Designing a minibinder against a Rhodobacterales STAS domain protein

The target was a STAS domain-containing protein from Rhodobacterales, and the sequence used may be a single domain of it.

Target sequence: MTTNPPPYHLAAVMTPEDCEKLHGYLNAAYESAIMINCGAVTRLPGLAAQLLVMAHKSWQQRGFDFALSDISPACADSLETLGLQQLLAQKGAAE

Starting minibinder, 90 residues: SEEEEEEELEELEVALFRKYQKLLSEEGYNPDEPVPPEIRERLEKYVPVPEGVSQAGLGYLIWKRYYELVEAGEKEEAIEFLRAALEILG

Predicted structure:
């Protein structure tokens, strides 16, 4: 069993620099299950959301777990507005 | 006009998101596959697109270029860019 990287913690409002770090994390963790902690998020800007939606599909297709954790109501509202409701349905479920 | 540009940018952001959601959910779009050469060539007029870049990588490049233009205050160019990208993506 490969060890999983620690969860990536999203900033409250991801700057382009934060998104570059997230992109690097996703590339480095390409062959691992990952968890994205959303607890600090107040608004999810488009670049960050794009990274998450593409990563979700990529991890799912390759058979690795991809989960969002600590999704606040504000984060959930942003995800719904951006059309990412499928991420909310799982709520990072261990099931 | 500045308010109109901001509204247009917001609408185009949502449109780009919905385009990718549709591609991933309804069209069987594979984020790990290389971008078709014709798509890469058309987008290279606006942003460098490495040969062999994945569909996920292309999505990232489109958004990154968009934010670079907005941060530089080039809202008209950002609008034109997103409109072109949406048309190229189909």
């Amino acid at each position: 069993m490969t060890t999983n990287p620690p969860p990536y913690h999203l900033a409250a409002v991801m700057t382009p620099e934060d998104c570059e770090k997230l992109h690097g994390y996703l590339n480095a963790a390409y062959e691992s299950a990952i968890m994205i902690n959303c607890g600090a998020v107040t608004r999810l800007p488009g670049l960050a959301a794009q990274l998450l939606v593409m990563a979700h599909k990529s991890w799912q297709q390759r058979g690795f777990d991809f989960a969002l954790s600590d999704i606040s109501p504000a984060c959930a509202d942003s995800l719904e507005t951006l059309g990412l409701q499928q991420l909310l349905a799982q709520k990072g479920a261990a099931e | 006009s500045e308010e109109e540009e901001e509204e247009e940018l917001e609408e185009l952001e949502v449109a780009l998101f919905r385009k990718y959601q549709k591609l991933l959910s309804e069209e069987g779009y594979n984020p790990d596959e290389p971008v078709p050469p014709e798509i890469r060539e058309r987008l290279e007029k606006y942003v460098p697109v490495p040969e062999g870049v994945s569909q996920a990588g292309l999505g990232y490049l489109i958004w990154k270029r968009y934010y670079e233009l907005v941060e530089a205050g080039e809202k008209e160019e950002a609008i034109e860019f997103l409109r072109a990208a949406l048309e190229i993506l189909g």

The site was mostly helical, centered on the target's G46 to R62 stretch and flanked by the region around E20 and H23 and by L82 and G83. The binder faced it with its first and third helices and a loop. All structures and binding effects described here were computed, and none was measured in an experiment.

The first variant was Y67W+E71R, in the binder's third helix. Y67 had packed on target G46 and L47 and hydrogen-bonded to the G46 backbone, while E71 only grazed target P16. The pair was predicted to be harmless but no better, and was dropped. W67 traded the tyrosine's contacts for target P16, and R71 merely brushed target E17.

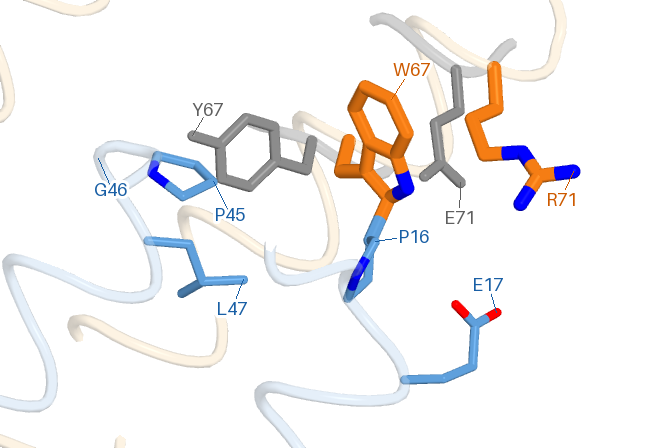
Y67W+E71R near target P16, E17, G46 and L47, with old side chains gray, new ones orange and target residues blue. The close-ups each come from a single predicted structure, whose polar contacts are dashed; the discussion ignores those that don't recur across predictions.

P31E+A56V changed a loop proline that rested on target K57 and S58 and a third-helix alanine that lay against target M54. It was predicted to be harmful. The variant had no reliable placement on the target; a looser loop or crowding by the branched valine could have been responsible.

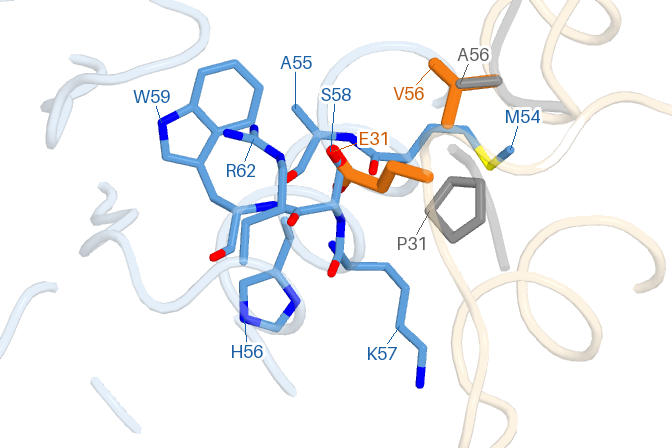
P31E+A56V laid onto the earlier pose, near target M54, K57 and S58.

F17W+K64G altered a first-helix phenylalanine packed on target G46, A49 and L82, and a third-helix lysine salt-bridged to target E20. This too was predicted to be harmful, and the binding pose became uncertain. Tryptophan may have been too large, while glycine removed a charge and tends to weaken helices.

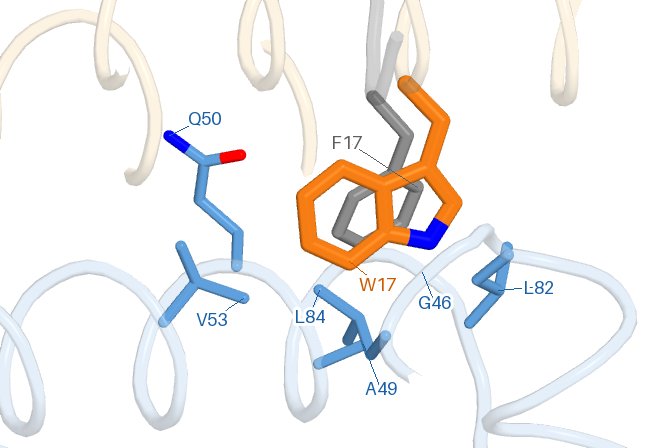
F17W among target G46, A49, Q50, V53, L82 and L84.

E6R+E71R reversed two binder charges. E6, in the first helix, had no lasting target contact, and E71 hardly reached target P16. The combination was predicted to be helpful and became the working design. R6 stayed clear of the target, whereas R71 packed on P16 and formed a salt bridge with target E17. That bridge was the likelier explanation, although neither edit was tested alone.

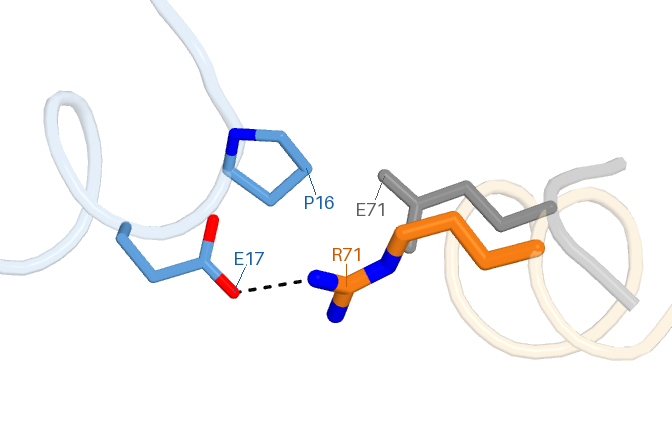
E71R beside target P16 and E17.

G57E added a side chain at a third-helix position with no consistent target contact. Predicted to be helpful, it was carried forward. E57 hydrogen-bonded to target H23, and binder W63 regained a hydrogen bond to target Q50. Glutamate probably offered both a partner for the histidine and a steadier helix.

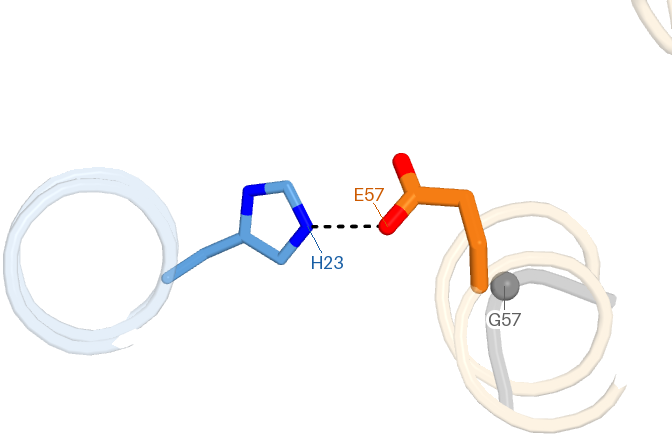
G57E beside target H23.

Y20R+E57R replaced that partner of target H23, along with a first-helix tyrosine packed on target Q50 and M54. The variant was predicted to be very harmful, and no dependable pose emerged. Arginine plausibly suited neither position, lacking both the tyrosine's ring and the glutamate's ability to accept hydrogen bonds.

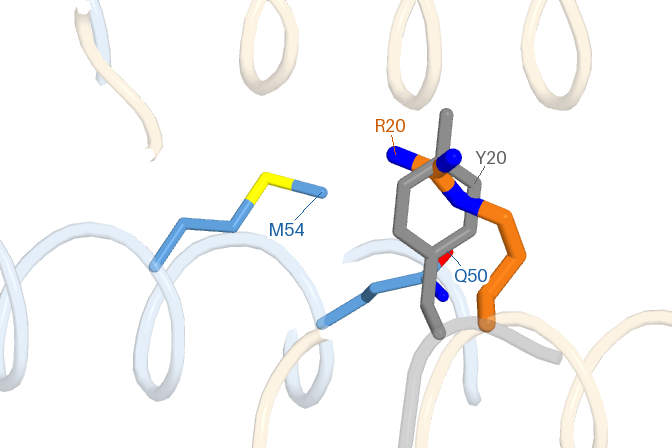
Y20R near target Q50 and M54.

S54K changed a binder loop serine that made no regular contact with the target. This single edit was predicted to be very harmful, leaving the binder without a convincing placement. Contacts did not explain the result, though the serine may have supported the start of the third helix.

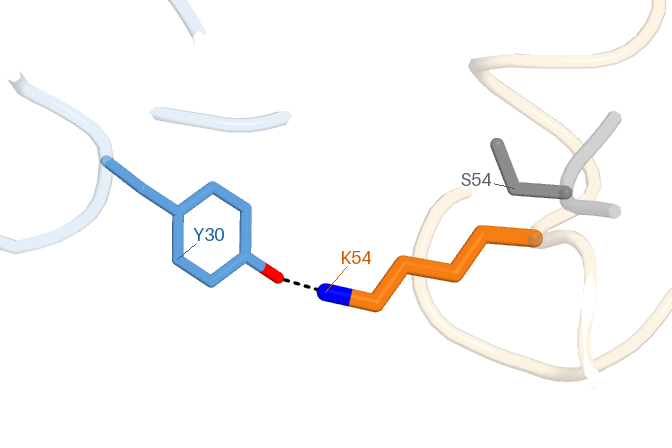
S54K near target Y30.

F17W+L24F altered two first-helix residues: F17, on the target patch around A49 and L82, and L24, on target V53, M54 and K57. It was predicted to be very harmful, again with an unresolved pose. Both variants containing W17 had now fared poorly, suggesting limited room there, but each carried a second edit.

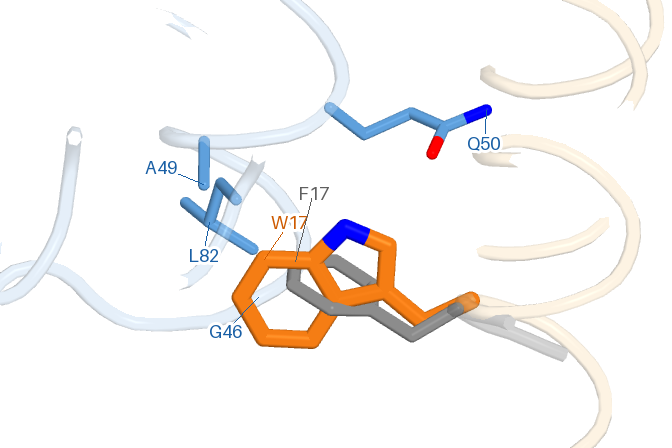
F17W laid onto the earlier pose, near target G46, A49, Q50 and L82.

In D32E+R71S, the binder's loop aspartate had hydrogen-bonded to target Y30, S58 and Q61 and salt-bridged to R62, while R71 had engaged target P16 and E17. The pair was predicted to be very harmful. E32 kept target Y30 and S58 but lost Q61 and R62, S71 held no stable contact, and binder N30 let go of Q61. Losing salt bridges at both ends of the site probably outweighed the hydrogen bonds gained by binder Q21 and Y29.

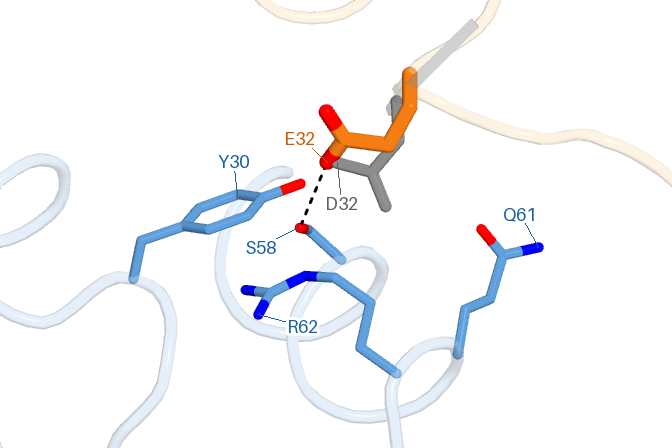
D32E among target Y30, S58, Q61 and R62.

K64L+R71M changed binder K64, by then only skimming target E20, and R71, the partner of target P16 and E17. This variant was also predicted to be very harmful. L64 packed on target L47 and M71 stayed on P16, but the E17 salt bridge disappeared, as did binder N30's bond to target Q61. Hydrophobic packing apparently could not replace these polar interactions.

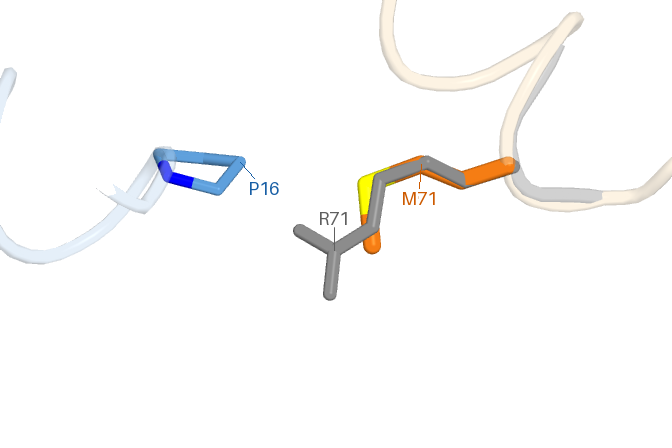
R71M beside target P16, with the old binder laid onto the new pose.

G59A added a methyl group where the third helix barely met target Q50. It was predicted to be helpful and joined the working design. A59 packed on Q50, as binder F17 now did too. Alanine likely filled a small gap while stabilizing the helix.

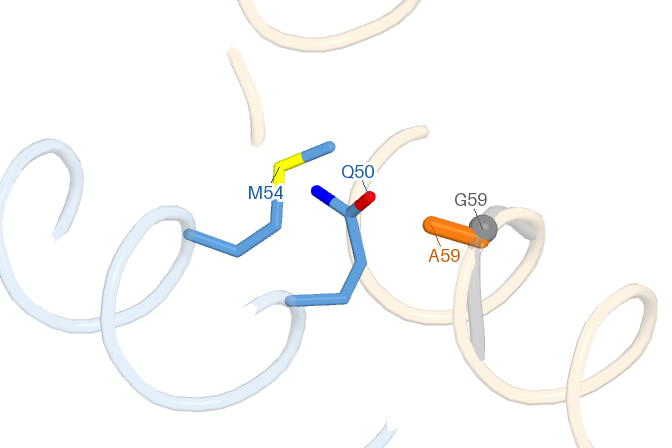
G59A near target Q50 and M54.

Y67L replaced the binder tyrosine, which now lay on target P16 and L47. The edit was predicted to be harmless, with no real gain, so tyrosine stayed. L67 touched only L47, suggesting that an aromatic ring was dispensable here.

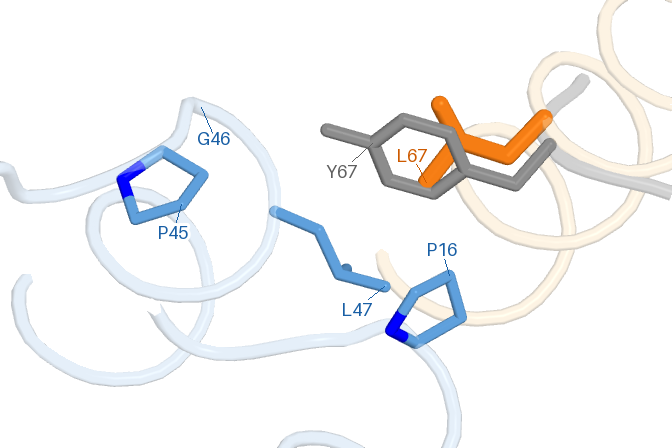
Y67L near target P16, P45, G46 and L47.

F17I+E57D changed binder F17, packed on target A49, Q50, L82 and L84, and binder E57, bonded to target H23. Together the edits were predicted to be helpful, and both were kept. I17 retained all those partners except A49, and D57 preserved the H23 bond. Binder Q21, D32 and A59 gained packing on target L84, Y30 and M54, respectively. The smaller side chains may have let the binder settle closer, but their contributions could not be separated.

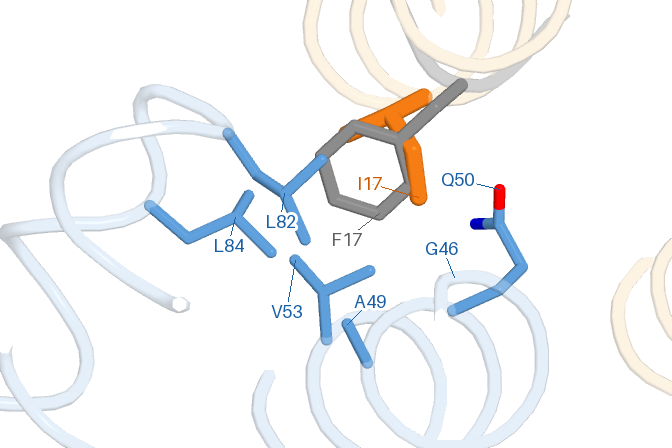
F17I among target G46, A49, Q50, V53, L82 and L84.

W63A replaced a third-helix tryptophan that covered target G46, L47 and Q50 and hydrogen-bonded to Q50. On its own, it was predicted to be very harmful. A63 reached only L47, and binder Y29 lost target M54. A new bond from binder R18 to the target's T81 backbone evidently could not make up for the missing indole.

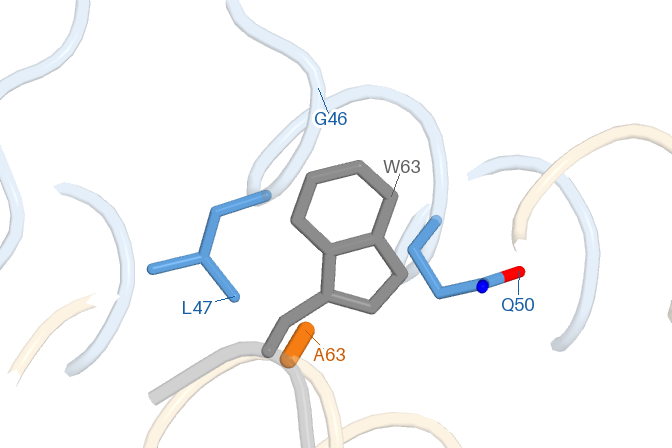
W63A beside target G46, L47 and Q50.

Y20F+Y60F removed the hydroxyls from binder Y20, on target Q50 and M54, and binder Y60, on target E20, H23, L47 and L51. The pair was predicted to be harmful. Yet both rings kept their partners, F60 added target C19, and binder K64 salt-bridged to target E20. Binder Y29 did lose target M54, but the contacts gave no clear explanation.

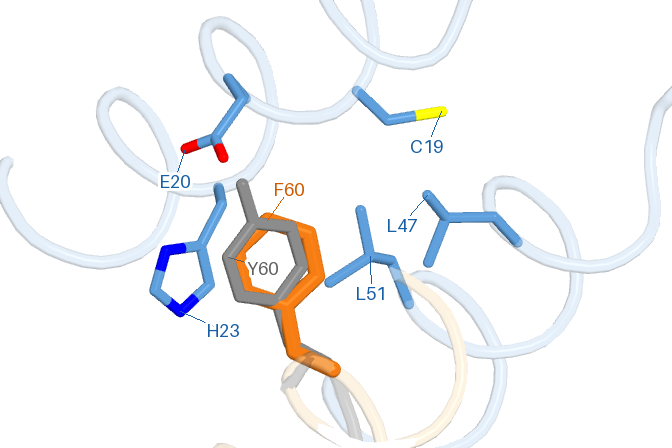
Y60F among target C19, E20, H23, L47 and L51.

E3A+W63A combined an edit at a first-helix glutamate lacking stable target contacts with removal of the indole from target G46, L47 and Q50. It was predicted to be very harmful. A3 stayed out of contact, A63 again touched only L47, and binder I17, Y29 and Y60 each lost a partner, although binder E13 reached target G46. Given its effect alone, W63A was probably the main cause.

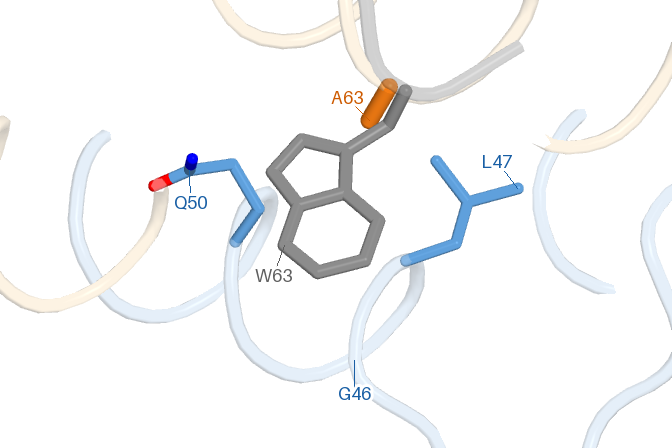
W63A near target G46, L47 and Q50.

The best design overall carried E6R+F17I+G57D+G59A+E71R. It was predicted to be a large improvement on the start, with a confidently modelled interface.

Final sequence: SEEEEREELEELEVALIRKYQKLLSEEGYNPDEPVPPEIRERLEKYVPVPEGVSQADLAYLIWKRYYELVRAGEKEEAIEFLRAALEILG

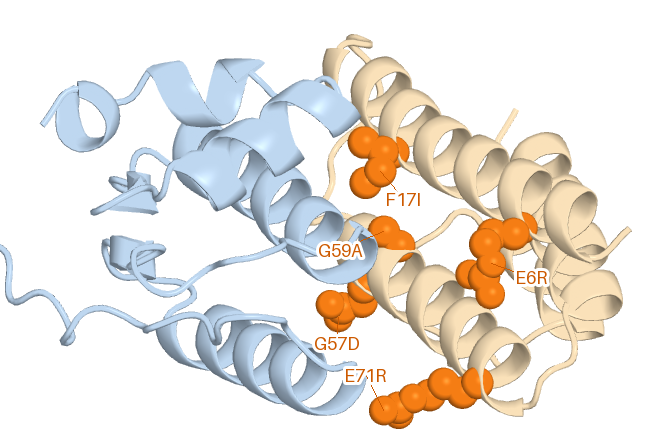
The final complex, with the target pale blue, the binder pale orange and side chains that differ from the start as orange spheres.

The predictions favored a hydrophobic center with polar partners around it. At the center, they favored binder W63 over target G46, L47 and Q50, with alanine at binder 59 against target Q50 and M54. Isoleucine at binder 17 suited the target's L82 and L84 patch, while binder Y20, L24, A56 and Y60 supplied further packing. At the edges, they favored an acid at binder 57 for target H23, arginine at 71 for target E17, and the binder's P31 and D32 for target K57 to R62. Binder position 67 tolerated leucine.

The clearest edits to avoid were W63A and S54K, each predicted to be very harmful alone. Evidence from paired edits also argued, less firmly, against enlarging binder positions 17, 24 or 56, changing P31, D32 or K64, putting arginine at 20 or 57, removing both hydroxyls from Y20 and Y60, or giving up the charge at 71.